Q: What surface of the target does this binder cover?

A: The target is a DNA-binding transcriptional regulator of the LysR family, from Pseudomonadota. The 94-residue minibinder lays two helices across the target's N-terminal loop and neighbouring helices, a surface that mixes hydrophobic patches with polar and charged groups. All structures and binding effects here are computed estimates, which only experiments could confirm.

Q: The target sequence is: MKAPVHLNALRAFEASARHGSSSGAAEELNVTAAAVGQLVRTLEEWLGAPLFHRAATGRTRLVATETALRALPDIRAGLDRLGLGLETLKVGGVRATFQ

The starting binder, our first parent, is: SSEELRMIKRILQRWIEAGKEFMKLAEELAARGDNDWEDDDDEEEAAAAANEKDVEKMLKEIRRMVQDDQKELEELLDQIIKEEEEEEKKKKKK

Here is the predicted structure of the unmutated complex.
Amino acid sequence: MKAPVHLNALRAFEASARHGSSSGAAEELNVTAAAVGQLVRTLEEWLGAPLFHRAATGRTRLVATETALRALPDIRAGLDRLGLGLETLKVGGVRATFQ
Amino acid sequence: SSEELRMIKRILQRWIEAGKEFMKLAEELAARGDNDWEDDDDEEEAAAAANEKDVEKMLKEIRRMVQDDQKELEELLDQIIKEEEEEEKKKKKK
Repeated sequence: MKAPVHLNALRAFEASARHGSSSGAAEELNVTAAAVGQLVRTLEEWLGAPLFHRAATGRTRLVATETALRALPDIRAGLDRLGLGLETLKVGGVRATFQ
Repeated sequence: SSEELRMIKRILQRWIEAGKEFMKLAEELAARGDNDWEDDDDEEEAAAAANEKDVEKMLKEIRRMVQDDQKELEELLDQIIKEEEEEEKKKKKK
């Protein structure tokens, strides 16, 4: 069973891809663009592969790699399911979640 | 069921450990003086992040994000442990 990757980094990656910019993700996550970039960079280092291309010019456009694009729907769905599960555990108690 | 609680407990423990490893890696990358972090053309802002003060500010934000996540996970883990103990007590009494 593979260890889960860090949720903050996954959130930063998903938001950056969706907004097309670190600045857009930063506003959504209530942090600076520099923090978003470092989270993504740390995730890339942890994975051993890039998630965004550097070919795009301009300050506001991040272009996800082909591998990242293929993974994004599953990552987004996973983050949504984890978020719902964790919220349910916090609100309704652990047992209610497993019904 | 007690089995499901143990499984969730193990998963939460692994998420907590993963967060610690992630933070350590982020700090190691920043300590290398990594001004090649910028992935787009926010070149002046990324260059400013290469400053020691700006790097420290950036790491503080990431540390806060990781710590907030860790705190939530640890609170949930504590709740799971508490419920696991109550399940064990019910089984002992019955």

What does the binder mutation F22E do?

A: Phe22, in the first helix, rests against the target's His6, Ala9, Leu39 and Thr42. The mutation is predicted to strengthen binding, and this mutant becomes the parent. Glu22 hydrogen-bonds to the backbone of target Asn8 and Ala9, and to the Asn8 side chain. Those residues lie at the start of a helix, where exposed backbone NH groups welcome a negatively charged acceptor, so the glutamate probably caps that helix.

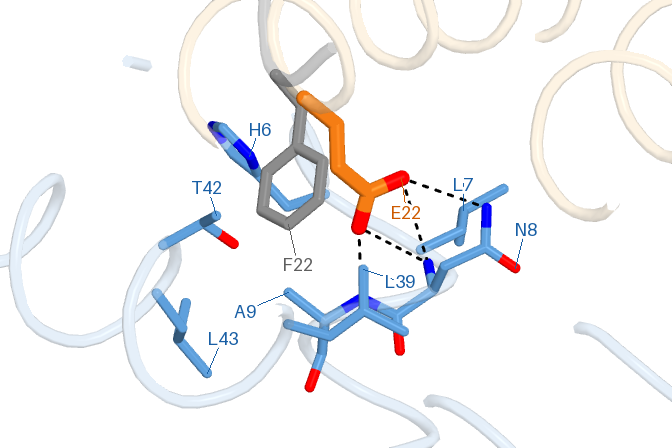
F22E, with the old side chain gray, the new one orange, and target residues including His6, Asn8 and Ala9 blue. Throughout, dashed lines are the polar contacts of just the one model drawn; a bond that most other predictions lack is treated as absent in the text.

Q: What about M58V together with M65L?

A: Both sit in the second helix, where Met58 touches the target's Ala34, Ala35 and Gln38, and Met65 its Asn8, Val31 and Leu39. The mutant ranks about the same, so the parent stays. Val58 keeps the same partners, while Leu65 retains only Val31. Shorter hydrophobic side chains appear tolerable here, at least as a pair.

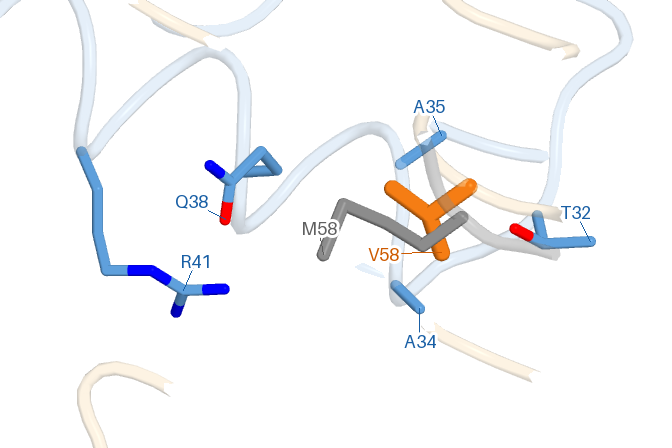
M58V beside target Ala34, Ala35 and Gln38.

Q: How does W15L fare?

A: Trp15, in the first helix, lies against target Leu82 and Leu86. This mutant is predicted to bind more tightly and becomes the parent. Leu15 contacts the target's Val5, Leu7 and Leu82, and the binder shifts: its Leu73 reaches target Leu86, while its Glu72 loses packing against target Lys90. The smaller side chain may let the helices settle better onto this hydrophobic patch.

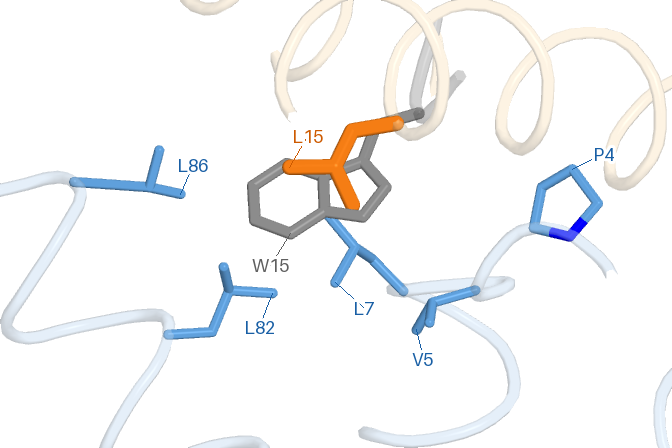
W15L among target Val5, Leu7, Leu82 and Leu86.

Q: And A18G combined with W37E?

A: Ala18, in the first helix, touches target Pro4 and Val5, whereas Trp37, in the binder's loop, has no lasting partner. The pair is predicted to boost binding, and both mutations are carried forward. Gly18 only grazes target Pro4, Val5 and His6, and Glu37 makes no consistent contact. Nearby, binder Arg14 gains a backbone-to-backbone hydrogen bond with target Val5, and binder Glu17 meets target Pro4, though binder Leu25 loses target Glu45. Removing the methyl group may let the target's loop approach, but neither mutation can be credited alone.

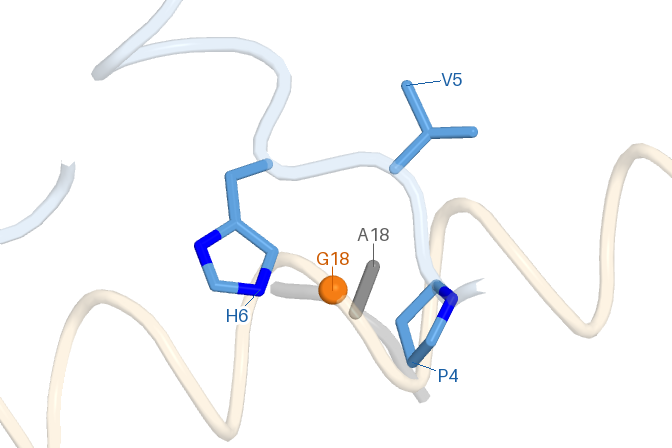
A18G next to target Pro4, Val5 and His6.

Q: What happens with R14Q?

A: Besides making that backbone bond, Arg14 leans on target Lys2. Predicted binding is essentially unchanged, and the parent is kept. Gln14 preserves both interactions and adds a hydrogen bond to the backbone of target Ala3, with no evident benefit.

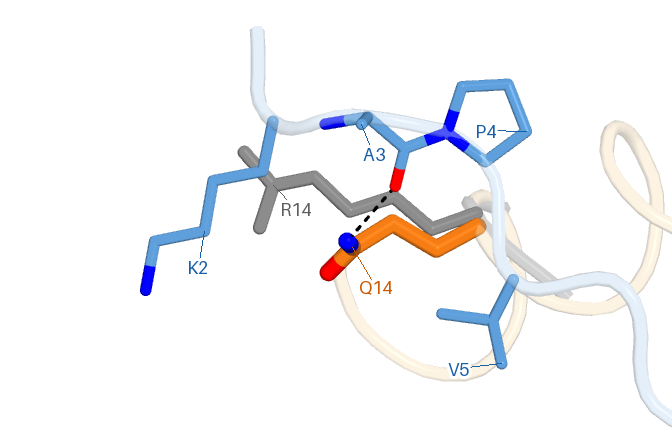
R14Q alongside target Lys2, Ala3 and Val5.

Q: What comes of D34Y with V66Y?

A: Asp34, in the loop, brushes target Arg41, and Val66, in the second helix, brushes target Asn8. The mutant ranks worse and is dropped. Tyr34 finds no stable partner, and Tyr66 stays at the fringe of Asn8. Binder Glu22 gains contact with target Ala9 but loses its hydrogen bond to the Asn8 side chain. That loss may matter, as may removing a negative charge near Arg41; the two mutations cannot be separated.

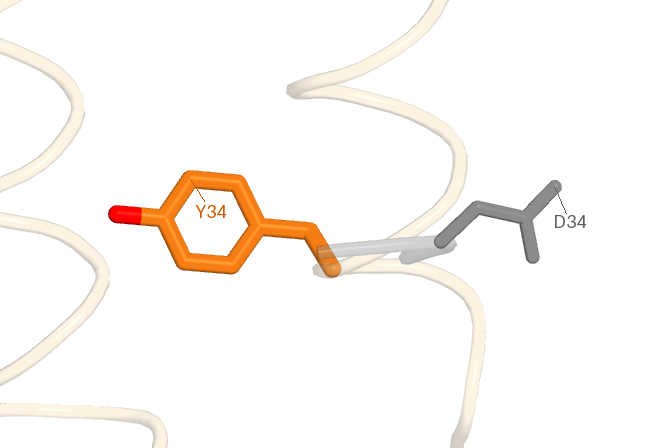
D34Y, with the parent laid onto the mutant's pose and no target residue near enough to draw.

Q: How about E83S?

A: Glu83, late in the second helix, forms a salt bridge with target Arg95. The mutant is expected to bind about as well as the parent, which stays. Ser83 hardly reaches Arg95, suggesting that the bridge adds little, as is common for charge pairs exposed to water.

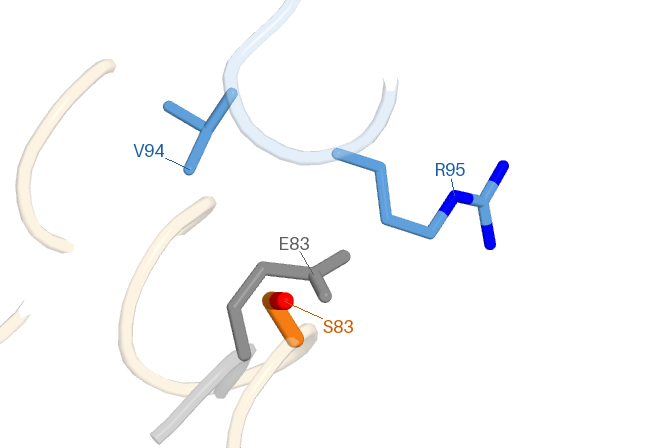
E83S near target Val94 and Arg95.

Q: What does R14A do?

A: Arg14 contacts target Lys2 and bonds to the backbone of target Val5. The ranking is about level, so the parent is retained. Ala14 loses the Lys2 contact but keeps the bond, which needs no side chain. That may be why glutamine and alanine both serve here.

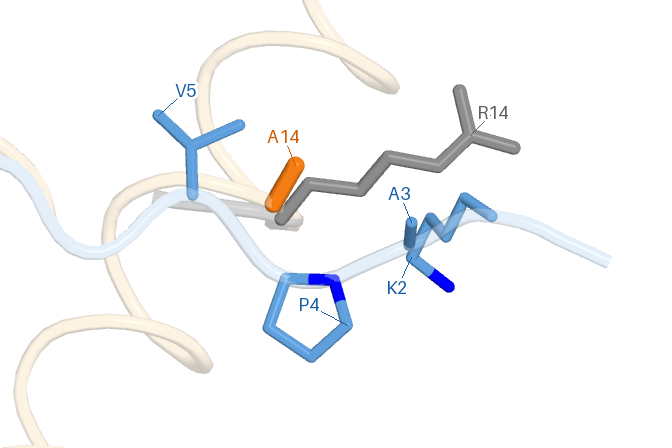
R14A with target Lys2, Ala3, Pro4 and Val5.

Q: And E22H?

A: Glu22 touches target His6 and Asn8, hydrogen-bonding to the Asn8 side chain and the backbone of Asn8 and Ala9. The mutant is predicted to bind far more weakly and is discarded. His22 bonds to target His6 and touches Thr42, but the capping bonds are gone. So are the links from binder Arg14, Glu17 and Glu21 to target Val5, Pro4 and His6, namely a backbone bond, a packing contact and a hydrogen bond. Histidine apparently cannot replace the carboxylate, and the hold on the adjacent loop seems to suffer too.

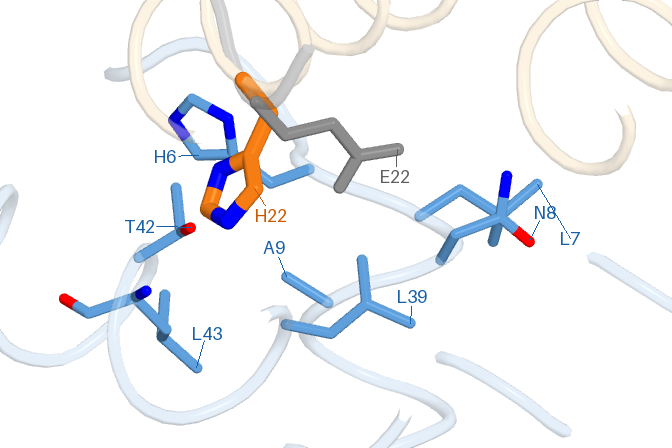
E22H amid target His6, Asn8, Ala9 and Thr42.

Q: What about M65E plus L76E?

A: In the second helix, Met65 lies against target Asn8, Val31 and Leu39, and Leu76 against target Leu89 and Lys90. The pair is predicted to diminish binding greatly and is not kept. No reliable arrangement of the complex emerges, so the new contacts are unknown. Placing charges against hydrophobic surface is a plausible cost at either position.

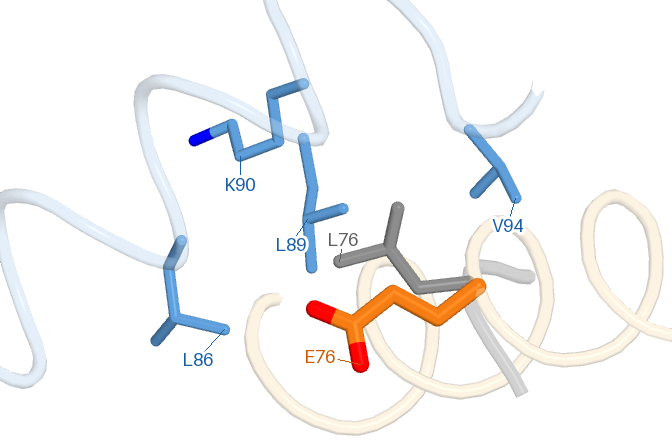
L76E laid onto the parent's pose, near target Leu86, Leu89, Lys90 and Val94.

Q: How do L15P and A30D fare together?

A: Leu15 nestles against target Val5 and Leu7, while Ala30, further along the first helix, skims target Gln38. This mutant ranks far worse, leaving the parent in place. It cannot be positioned on the target with confidence. Proline lacks the backbone NH that a helix needs and may distort this one, although Asp30 could also contribute.

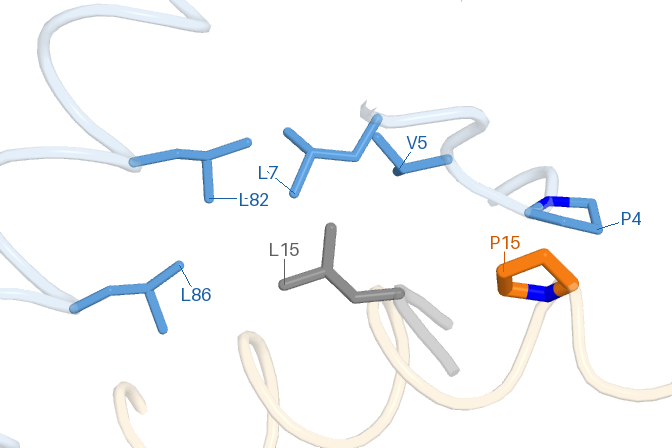
L15P laid onto the parent's pose, near target Val5, Leu7 and Leu82.

Q: What is the effect of E17Q?

A: Glu17, in the first helix, rests on target Pro4. No real change in binding is predicted, and the parent stands. The similarly shaped Gln17 makes the same contact, which seems not to depend on charge.

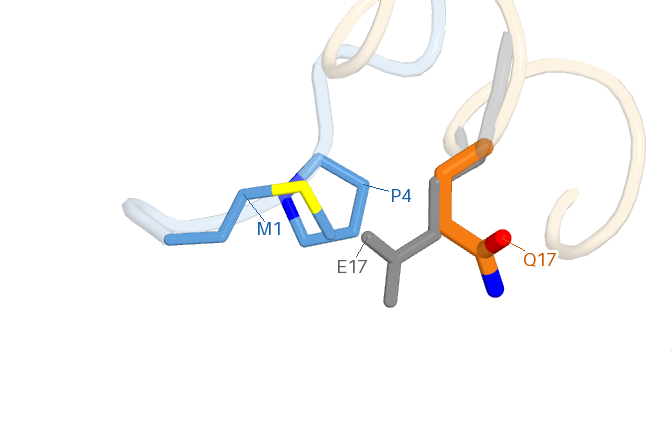
E17Q beside target Met1 and Pro4.

Q: And D39E?

A: Asp39 is a loop residue with no persistent target contact. The mutant ranks alongside the parent and is not adopted. The longer Glu39 just reaches target Arg54, probably too loosely for their opposite charges to help.

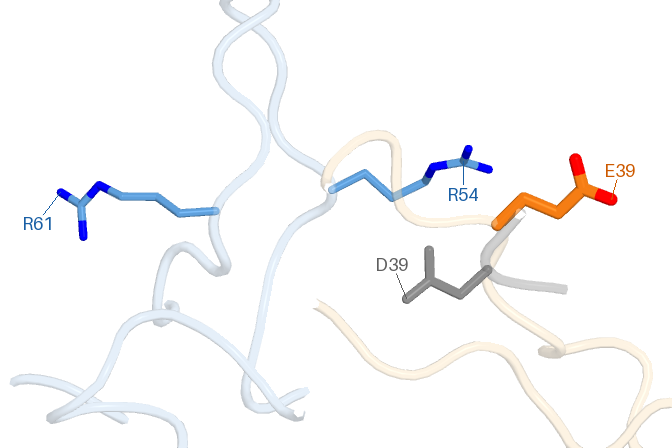
D39E near target Arg54 and Arg61.

Q: What happens with L73I?

A: Leu73, in the second helix, touches target Leu86. Expected binding stays about the same, as does the parent. Ile73 has no steady hold on the target, so the leucine's contact appears dispensable.

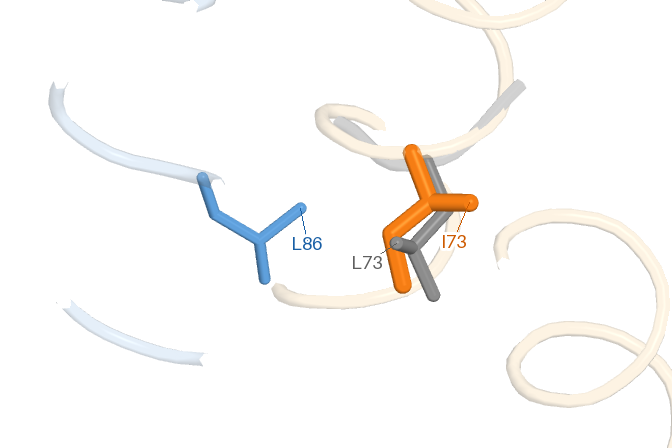
L73I opposite target Leu86.

Q: How about D42W?

A: Asp42, in the loop, makes glancing contact with target Arg59. The mutation is predicted neither to strengthen nor to weaken binding appreciably, and is left behind. Trp42 does lie against target Phe52, Arg54 and Leu62; the contacts do not explain why this brings no gain.

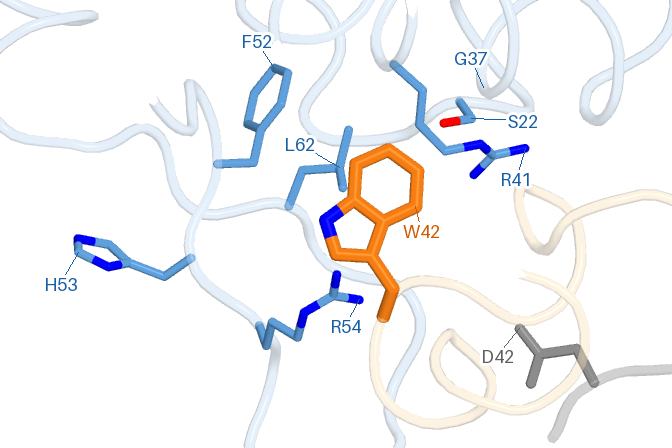
D42W, with the parent laid onto the mutant's pose, near target Phe52, Arg54 and Leu62.

Q: What of D42Q with M65T?

A: Asp42 grazes target Arg59, and Met65 sits against target Asn8, Val31 and Leu39. The mutant is expected to be a much weaker binder and is set aside. Its placement is too uncertain to read contacts from. Since position 42 tolerates tryptophan, suspicion falls on the short, polar Thr65, which may cover the patch less well than methionine or leucine, but no mutant isolates it.

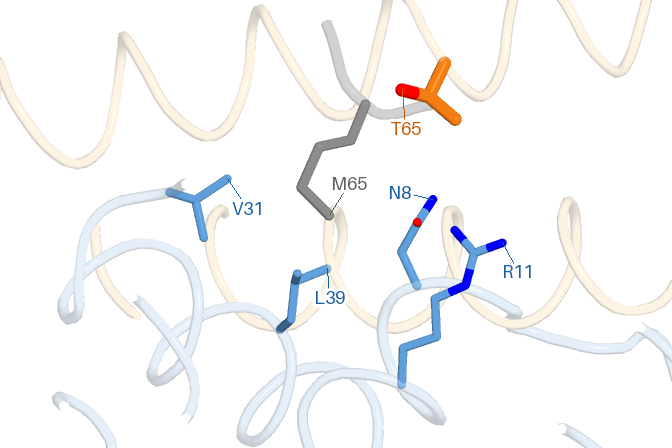
M65T laid onto the parent's pose, near target Asn8, Arg11, Val31 and Leu39.

Q: And E22L paired with L29H?

A: Glu22 hydrogen-bonds to target Asn8 and Ala9, while Leu29, two turns along the same helix, contacts target Arg41, Thr42 and Glu45. Together the mutations are predicted to weaken binding sharply, so the parent remains. The modelled complex is unreliable. A leucine side chain cannot make the capping bonds, which fits the histidine result at position 22, though His29 may share the blame.

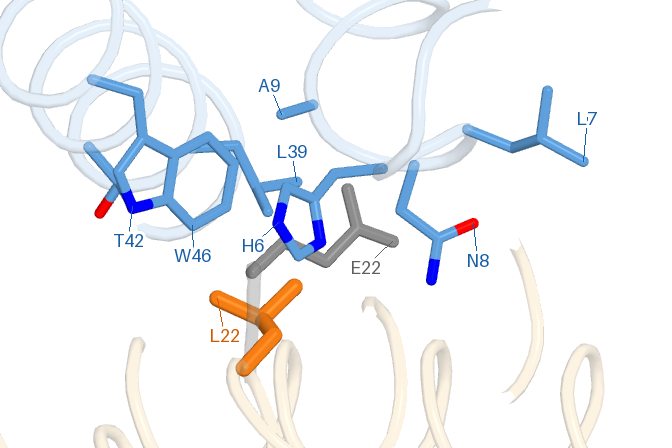
E22L with target His6, Asn8, Ala9 and Leu39.

Q: What does E22Q do?

A: Glu22 bonds to both the backbone of target Asn8 and Ala9 and the Asn8 side chain. The mutant is predicted to bind more weakly and is not retained. Gln22 keeps the backbone bonds but loses the one to the side chain, and binder Glu21 loses contact with target Pro4. Glutamine has nearly the same shape, so the difference probably lies in glutamate's charge and second acceptor oxygen.

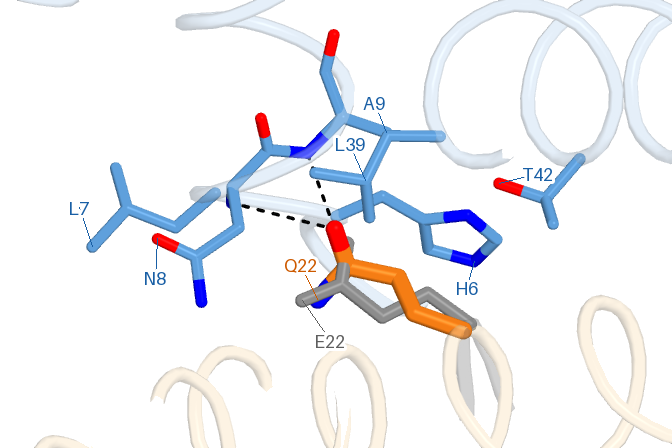
E22Q facing target His6, Asn8 and Ala9.

Q: How does L29F fare?

A: Leu29 fits against target Arg41, Thr42 and Glu45. The mutant ranks worse, and the parent keeps its leucine. Phe29 holds Thr42 and Glu45 but loses Arg41, and the salt bridge from binder Arg32 to target Glu45 disappears. Binder Glu22 gains a bond to the backbone of target Leu7 and contact with Ala9, evidently without compensating. The ring may be too bulky for this spot.

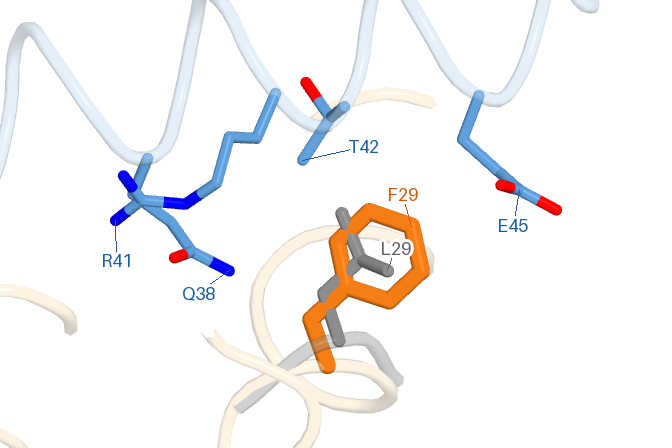
L29F beside target Gln38, Arg41, Thr42 and Glu45.

Q: Which design comes out best overall?

A: The one carrying W15L, A18G, F22E and W37E. It ranks far better than the starting binder, and its interface is predicted with confidence.

Its sequence is: SSEELRMIKRILQRLIEGGKEEMKLAEELAARGDNDEEDDDDEEEAAAAANEKDVEKMLKEIRRMVQDDQKELEELLDQIIKEEEEEEKKKKKK

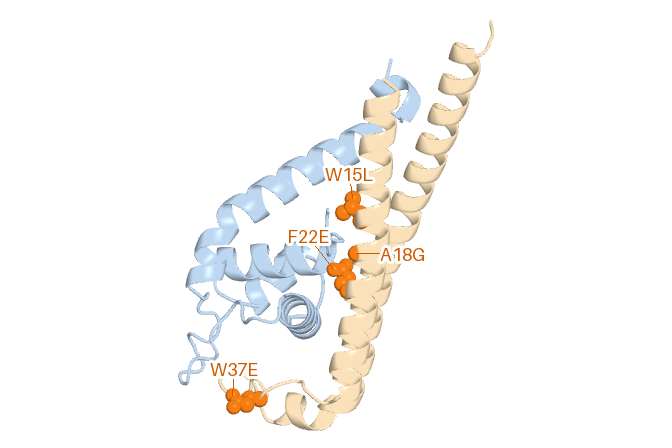
The final complex, with the target pale blue, the binder pale orange, and side chains that differ from the start as orange spheres.

Q: So what does this target want from a binder?

A: Above all, the predictions favor glutamate at binder position 22, accepting hydrogen bonds from target Asn8 and Ala9 at the start of their helix. Glutamine is only a partial substitute, phenylalanine ranks worse, and histidine far worse. On either side they favor leucine over a large aromatic residue: at position 15 against target Val5 and Leu7, and at position 29 against target Arg41, Thr42 and Glu45. Binder Gly18 and Glu37 are favored as a pair, possibly because glycine makes room for the target's N-terminal loop.

On the second helix, the predictions point to a hydrophobic side chain such as methionine or leucine at position 65, facing target Val31, and perhaps to one at position 76. They argue against polar or charged replacements there and against proline at position 15, though that evidence comes from double mutants. Binder positions 14, 17, 39, 42, 73 and 83 accept the single mutations tried with little predicted effect, so an added contact there need not mean a better design.